# Reading a nanobody interface on pyridoxal phosphate homeostasis protein

The starting design is a 120-residue nanobody that sets all three of its binding loops, the CDRs, against a mostly helical face of pyridoxal phosphate homeostasis protein from Clostridia.

Target sequence: MRERLATVRQRIGQAALQAGRQPGEITLIGVSKFFTAEKAIAAVNLGLADLGENRVQEMLPKIEQLARLDLHPRWHLIGTLQKNKVRQVIGRVHLIHSADSMALLAEINQRSIMAGLVSEVLIQVNTAGEITKHGFEPEQLADAVEQVLQMPGILLRGLMTMAPLLENPDETLPIFSQTRELFCQISKHVAQHPDFNVLSMGMSHDYLQAIRCGATHVRIGTAIFGPRL

Starting nanobody: EVQLVESGGGVVQPGGSLRLSCAASGFSVILRELYWYRQAAGIERELIARISYDDSTDYVDSVKGRFTISRDNSENTMYLQMNSLRAEDTGLYYCAKRDSLESDRDPDIWGQGTLVTVSS

The predicted pose of the binder on its target:
């Protein structure tokens, strides 16, 4: 693990420098889904500050196990969030990446208000095309953003996208470039909201391409944790 | 309050040019699908130009090459540049917006219209 994490950090740093950016601009999220809590503990002890999970029922036990060891990484929910799971997540995670409908955003808002807190959220955008059916379409973003900014239970932090797994990762560049352009246009429009500053894109196969296109957060699993088993 | 206000209509000779403005308030024109419609006397409103969220444009054949839709995000305004005007371009010109979160594709916000008269 130590060597894998060092290699990933070195590649992130090199890609950032080649893009005219500082390595410290990129947040590395270790995707711990399907790995044991012991592997998550080891990663945190090696200095990984951010962990990502896809499923609420897997994440919550891991949060508890690490907390018993006085380990408090920033937890990110990066997989599909069902409305009936929102109550269990509120107050337990640092950032929700996967807000993919107005109905889900309304539920997050309502549950956050009821709990007396504000949830930090990214809007998931579908720049990969119709295949996934997850996320807002690009033409919906302006309306969605303006509605979310009226939700006192939500702090809108930016955008998330996912590229399909492509044999040549350079084929993801159009997807990430489009997402970056949408992010920059919205950032100008909402300039009075300085916390709109997160662009979550890039995974184990394509994070170098995502960094070239201005990603601030990359979501990396097997390149850190190794193969499952 | 969400509003669209057209301006720049008037009387012009055939072959002339005119620039229409559509000022938005209560929402931003950034990353939005926006429309120009026109209505000649006794005819239903017709869509004549569209600008998409990414600034790509579409026109009906009768205005293609003569009319140009654009937007200025800093002025929160959409424009229609009309060149080589013809008598059949006479009518009331409307700008419009739809709610992209709704499945209904009809515009939900309309301006009051600005009159363009092309006469010799």
């Amino acid at each position: 693990m130590r060597e894998r994490l060092a290699t990933v950090r070195q590649r992130i740093g090199q890609a950032a420098l080649q893009a005219g950016r500082q390595p410290g601009e990129i947040t590395l999220i270790g995707v711990s889904k399907f790995f044991t809590a012991e592997k998550a503990i080891a990663a945190v002890n090696l200095g990984l500050a951010d962990l990502g999970e896809n499923r609420v029922q897997e994440m919550l036990p891991k949060i508890e196990q690490l907390a018993r060891l006085d380990l408090h990484p920033r937890w990110h929910l990066i997989g599909t969030l069902q409305k009936n799971k929102v109550r269990q997540v509120i107050g337990r995670v640092h950032l929700i990446h996967s807000a993919d409908s107005m109905a889900l955003l309304a539920e997050i808002n309502q549950r956050s208000i009821m709990a007396g807190l504000v949830s930090e959220v990214l809007i998931q955008v579908n720049t990969a095309g119709e295949i996934t059916k997850h996320g807002f379409e690009p033409e919906q973003l302006a309306d969605a953003v303006e509605q979310v900014l009226q939700m006192p239970g939500i702090l809108l932090r930016g955008l998330m996208t996912m590229a399909p797994l492509l044999e040549n990762p350079d084929e993801t560049l159009p997807i990430f470039s489009q997402t970056r352009e949408l992010f920059c246009q919205i950032s100008k429009h909402v300039a009075q909201h300085p916390d709109f500053n997160v662009l979550s894109m890039g995974m184990s196969h394509d994070y170098l391409q995502a960094i070239r296109c201005g990603a601030t957060h990359v979501r990396i699993g097997t390149a850190i944790f190794g193969p499952r088993l | 309050e969400v509003q669209l206000v057209e301006s720049g209509g008037g009387v012009v000779q055939p072959g002339g040019s005119l620039r229409l403005s559509c000022a938005a308030s209560g929402f931003s024109v950034i990353l939005r699908e926006l429309y120009w419609y026109r209505q000649a006397a006794g005819i239903e409103r017709e869509l004549i130009a569209r600008i998409s969220y990414d600034d790509s444009t579409d026109y009906v054949d009768s205005v293609k090459g003569r009319f140009t839709i654009s937007r200025d995000n800093s002025e929160n305004t959409m424009y229609l540049q009309m060149n080589s005007l013809r008598a059949e371009d006479t009518g009331l010109y409307y700008c419009a917006k739809r709610d992209s979160l709704e499945s209904d594709r009809d515009p939900d916000i309309w301006g009051q219209g600005t009159l363009v008269t092309v006469s010799s």

Numbering runs sequentially along each chain, without an antibody scheme. In CDR1, Ile30 and Leu31 lie along the target helix bearing Leu182 and His189, while Arg32 pairs with the target's Asp143 and Glu146. Tyr53 of CDR2 rests against target Pro138, Glu139 and Leu182. In CDR3, Ser100 hydrogen-bonds around target Gln140, and Leu101 reaches target Met102 and Phe136.

All structures and binding outcomes here are computed rather than measured. Each design is built from the best so far, called the parent, and compared with it.

## CDR1 and CDR3 around the acidic patch

Would a design with R32K and D104S lose grip on the target? No, its predicted grip tightens, and both substitutions are carried forward. Like the arginine, binder Lys32 lies against target Ala142 and Asp143 and forms salt bridges with Asp143 and Glu146. Position 104 in CDR3 has no lasting contact before or after, while binder Leu101 gains one with target Gln147. Shedding a negative charge may suit this acidic surface, but neither substitution can be credited alone.

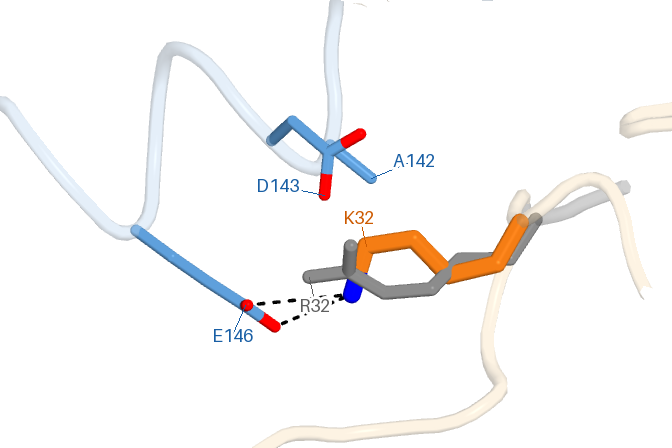
R32K beside target Ala142, Asp143 and Glu146, with the old side chain gray, the new one orange and target residues blue. Throughout, dashed lines are the polar contacts of just the one model drawn; only those that persist from model to model count as bonds in the text.

Does S100N make a better, worse or equivalent binder? A worse one, by prediction, so the parent stays. The asparagine keeps the serine's backbone hydrogen bonds and adds packing against target Glu139, but loses the side-chain hydrogen bond to target Asp143. Binder Lys32 also loses its salt bridge to that aspartate, and binder Ile30 leaves target Gln185. The small hydroxyl probably fits this polar network better than a longer amide.

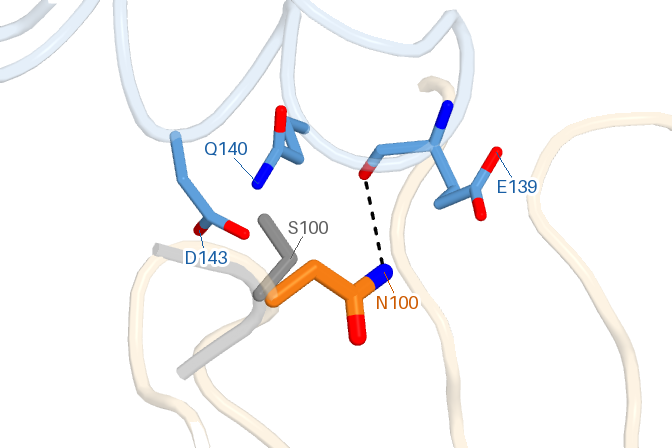
S100N with target Glu139, Gln140 and Asp143.

How does predicted affinity change with L31I and K32F? It falls steeply, and the design has no reliable placement on the target. In the parent, Leu31 nestles against target Leu182, Gln185 and Ile186, and Lys32 supplies a positive charge. Isoleucine branches closer to the backbone and phenylalanine cannot form salt bridges, so either could be responsible.

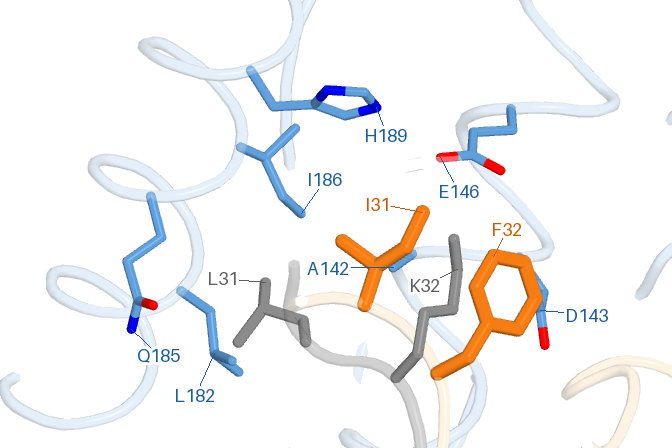
L31I and K32F laid onto the parent's pose, near target Asp143, Glu146, Leu182 and Ile186.

Is binding impaired by R98T with L101P? Yes, predicted binding is severely impaired, and no dependable pose emerges. The parent's Arg98 only grazes target Glu139 and Asp143, whereas its Leu101 contacts target Met102, Phe136, Asp143, Ala144 and Gln147. Proline would shorten that reach and constrain the backbone, while threonine removes a positive charge near acidic residues.

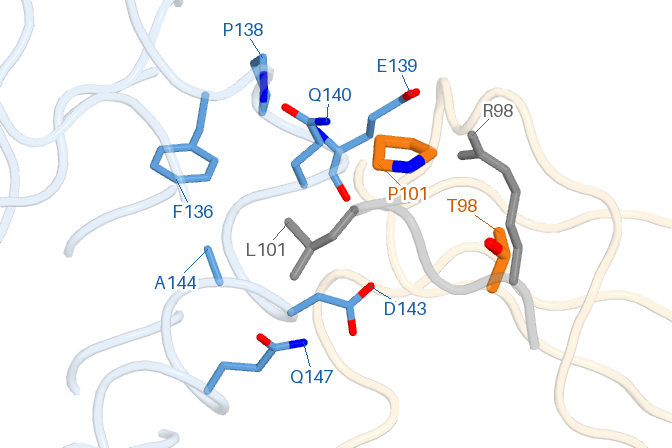
R98T and L101P on the parent's pose, near target Phe136, Glu139, Asp143 and Ala144.

Does the F27Y design retain, exceed or fall short of the parent's binding? It exceeds it in the prediction and becomes the parent. This CDR1 ring brushes target Glu146 as phenylalanine and target Asp143 as tyrosine. Binder Ser28, Ile30 and Lys97 lose contacts with target Glu146, Gln185 and Asp143, respectively, so the contacts do not explain the gain.

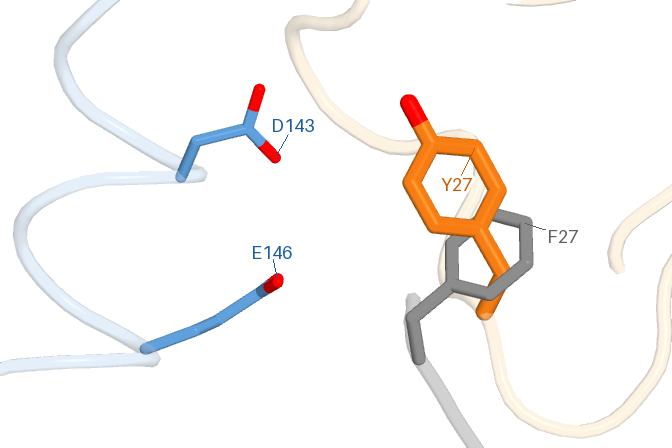
F27Y with target Asp143 and Glu146.

Would K32T with D99G loosen the nanobody's grip? Yes, the modelled grip loosens greatly, leaving the pose uncertain. Binder Asp99 sits near the like-charged target Asp143, so removing it could ease repulsion. However, glycine may make CDR3 too flexible, and threonine cannot replace the lysine's salt bridges. Their effects cannot be separated here.

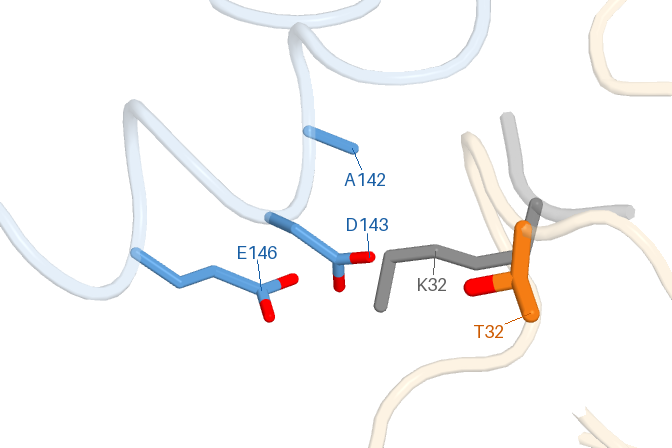
K32T on the parent's pose, beside target Ala142, Asp143 and Glu146.

## CDR2 and CDR1 around target Leu182

Is the Y53R design a better, worse or equivalent binder? It is predicted to be far worse, with no trustworthy pose. The parent's Tyr53 covers target Pro138, Glu139 and Leu182 and hydrogen-bonds to target Gln178. Although arginine could pair with the glutamate, its flexible, charged chain is probably a poor replacement for a ring on this partly nonpolar surface.

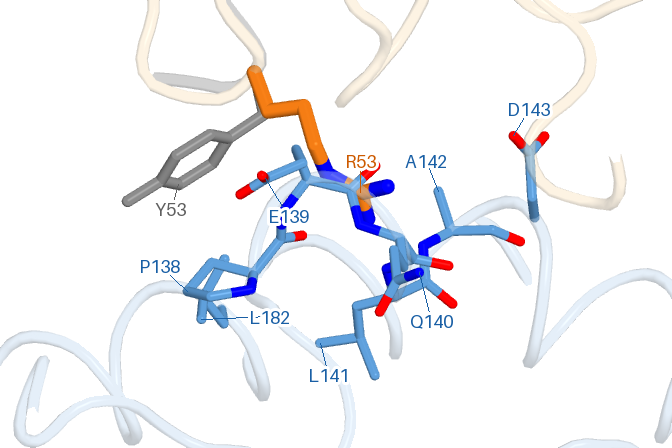
Y53R on the parent's pose, near target Pro138, Glu139 and Leu182.

What happens to predicted affinity with L31S? It drops sharply, and the nanobody cannot be placed with confidence. Serine is small and polar, so it likely forfeits the leucine's hydrophobic packing against target Leu182 and Ile186. Because the substitution comes alone, it points directly to the importance of binder position 31.

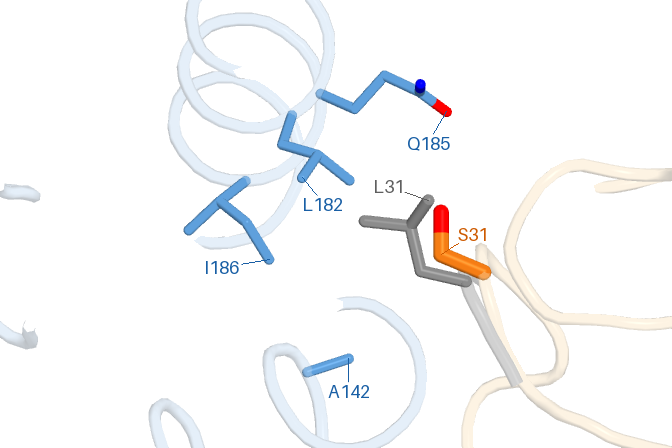
L31S on the parent's pose, with target Ala142, Leu182, Gln185 and Ile186.

Do I30S and L31I together impair binding? Yes, heavily in the prediction, and the pose is unresolved. The parent's Ile30 leans on target His189, and serine offers less surface for that contact. Isoleucine keeps binder position 31 hydrophobic but changes its shape, so both may contribute.

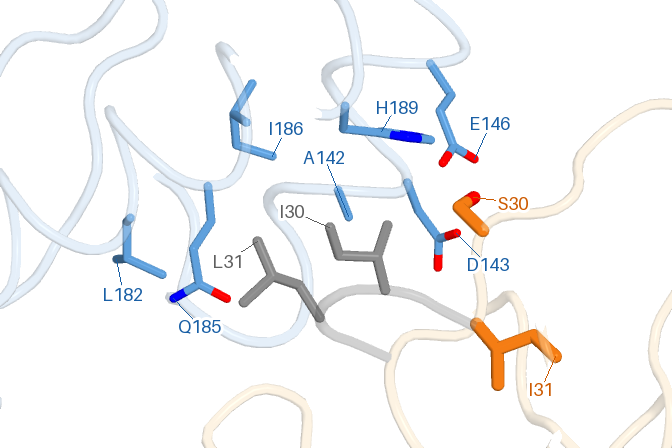
I30S and L31I on the parent's pose, near target Leu182, Gln185, Ile186 and His189.

## The CDR3 tip and neighboring loops

With S100H and L101D, does the design match, exceed or fall short of the parent? Its computed binding falls far short, without a settled pose. Histidine puts a bulky ring where the serine hydrogen-bonds to target Asp143. Aspartate brings negative charge near that same residue and removes the leucine's nonpolar contact with target Met102 and Phe136. Either could account for the loss.

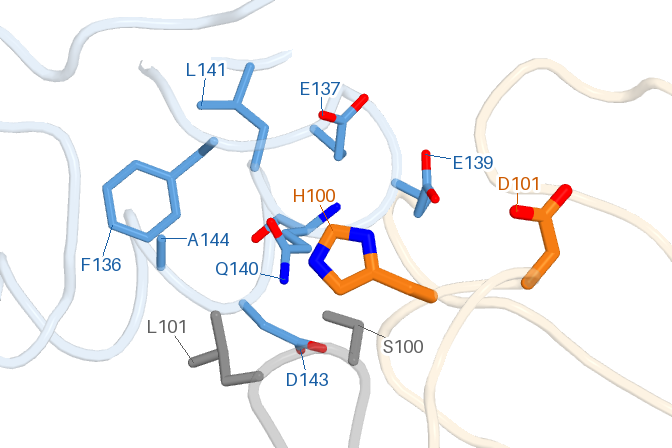
S100H and L101D on the parent's pose, near target Phe136, Glu139, Gln140 and Asp143.

Would a design with E102S and S103P lose grip? No, its predicted grip tightens, and it becomes the parent. Neither CDR3 position touches the target consistently, before or after, but neighboring Leu101 gains contact with target Gln140. Proline may steady the loop, and losing the glutamate may reduce repulsion, though neither effect is isolated.

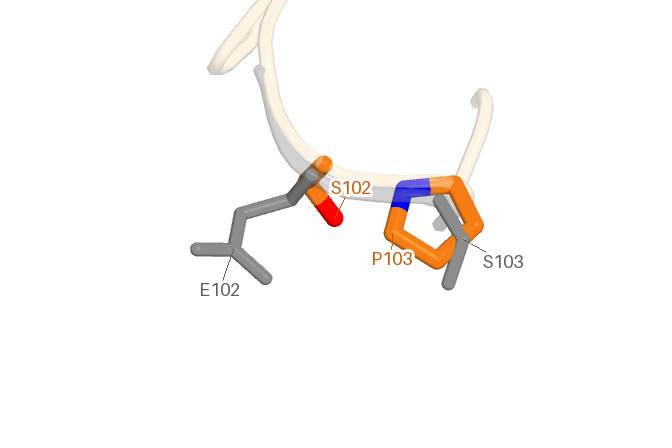
E102S and S103P, with no target residue close enough to draw.

Do L31I and K32Y give a better, worse or equivalent binder? A much worse one is predicted, and its placement is unclear. Tyrosine can donate a hydrogen bond but lacks the lysine's charge for target Asp143 and Glu146. The isoleucine may also fit less well against target Leu182 and Ile186.

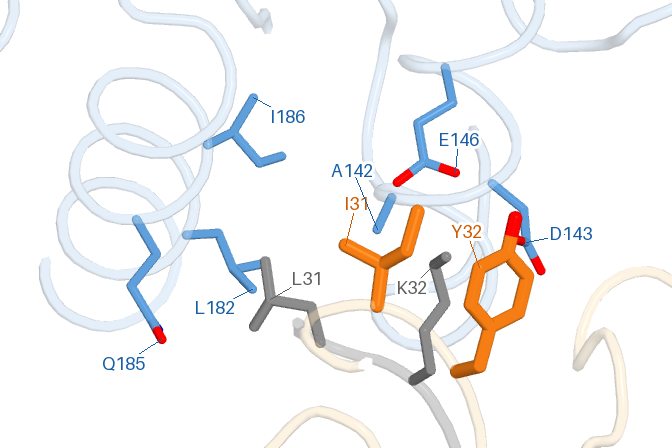
L31I and K32Y on the parent's pose, near target Asp143, Glu146, Leu182 and Ile186.

How does predicted affinity respond to L101Y? It falls a long way. The tyrosine still touches target Met102, Phe136 and Gln140 and hydrogen-bonds to the backbone of Ala144, but gives up packing against Asp143, Ala144 and Gln147. Binder Lys32 loses its salt bridge to target Glu146, and binder Ser100 its backbone hydrogen bond to target Asp143. Binder Ser28 gains a hydrogen bond to target Glu146, and binder Asp99 no longer crowds target Asp143, evidently too little compensation. The larger ring seems to shift the surrounding interface.

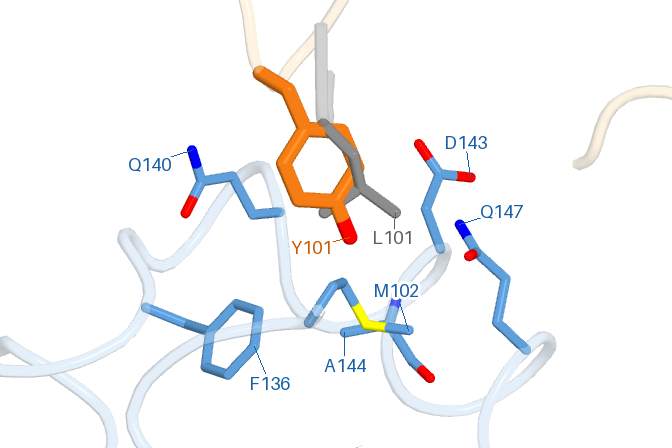
L101Y with target Met102, Phe136, Gln140, Asp143, Ala144 and Gln147.

Is binding impaired by K32F with Y53H? Yes, modelled binding suffers badly, and no clear pose is found. Phenylalanine removes the charge facing target Asp143 and Glu146. Histidine, being smaller than tyrosine, may cover less of target Pro138 and Leu182 and fail to reach Gln178.

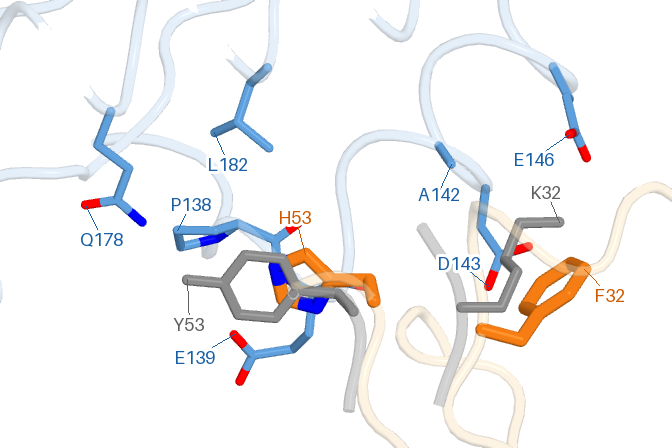
K32F and Y53H on the parent's pose, near target Pro138, Asp143, Glu146, Gln178 and Leu182.

## Along CDR1

Does Y27R retain, exceed or fall short of the parent's binding? It is predicted to fall far short, with no reliable placement. Binder Tyr27 only skims target Asp143, so direct contacts explain little. The ring may instead support the shape of CDR1, a job both phenylalanine and tyrosine could do.

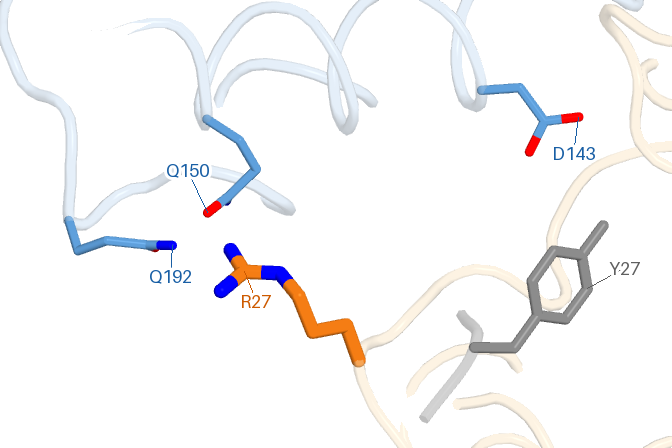
Y27R on the parent's pose, with target Asp143, Gln150 and Gln192.

Would Y27T with L31K cost the nanobody grip? Yes, its expected grip weakens drastically, and the pose is in doubt. Threonine removes the ring that may support the loop, while lysine would bring a charge against the nonpolar target Leu182 and Ile186.

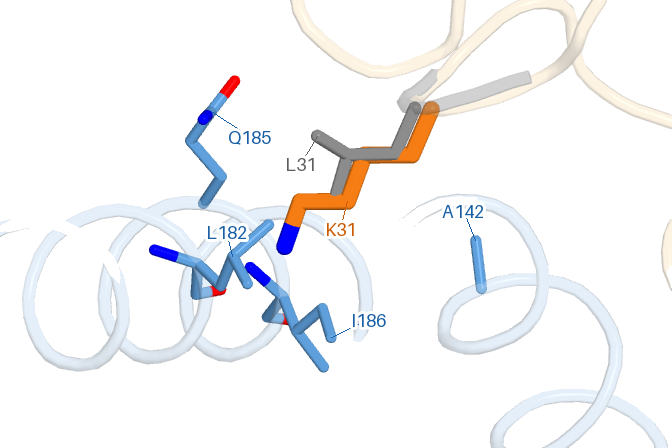
L31K on the parent's pose, with target Ala142, Leu182, Gln185 and Ile186.

Does I30Q yield a better, worse or equivalent binder? A far worse one, by prediction, with no convincing pose. The parent's Ile30 rests only on target His189, yet polar glutamine cannot stand in for it. A compact hydrophobic side chain may serve both that contact and the loop's shape.

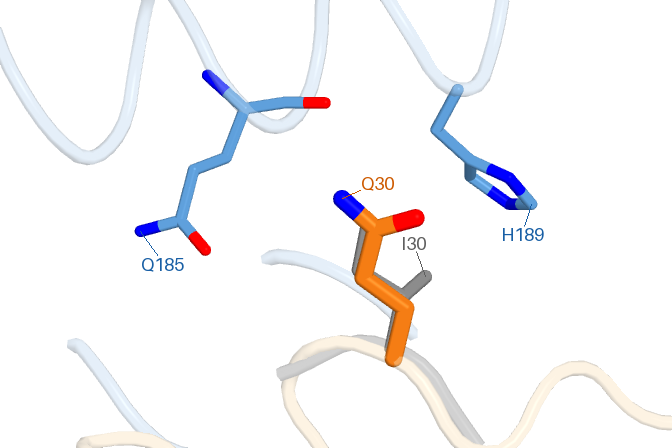
I30Q on the parent's pose, beside target Gln185 and His189.

## The whole interface

The best design carries F27Y, R32K, E102S, S103P and D104S. It is predicted to bind far better than the start, with a confidently modelled interface.

Its sequence: EVQLVESGGGVVQPGGSLRLSCAASGYSVILKELYWYRQAAGIERELIARISYDDSTDYVDSVKGRFTISRDNSENTMYLQMNSLRAEDTGLYYCAKRDSLSPSRDPDIWGQGTLVTVSS

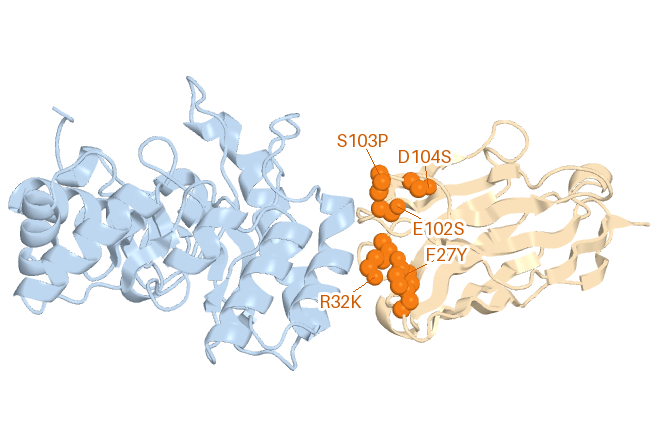
The final complex, with the target pale blue, the binder pale orange and side chains that differ from the start as orange spheres.

The predictions favor hydrophobic contacts arranged around an acidic center. On the binder, that means aliphatic Ile30, Leu31 and Leu101, the ring and hydroxyl of Tyr53, a positive Lys32 facing target Asp143 and Glu146, and a small, hydrogen-bonding Ser100. At the margins, they favor tyrosine at position 27 and designs whose CDR3 is less acidic beyond Leu101 and includes Pro103.

They argue against polar residues at binder positions 30 and 31, extra bulk at 100 or 101, and arginine in place of the rings at 27 or 53. Every design lacking the positive charge at 32 also fares poorly, though always alongside another substitution. Acidic as this site is, the predictions favor positive charge where it can form salt bridges, with well-fitting nonpolar side chains on either side.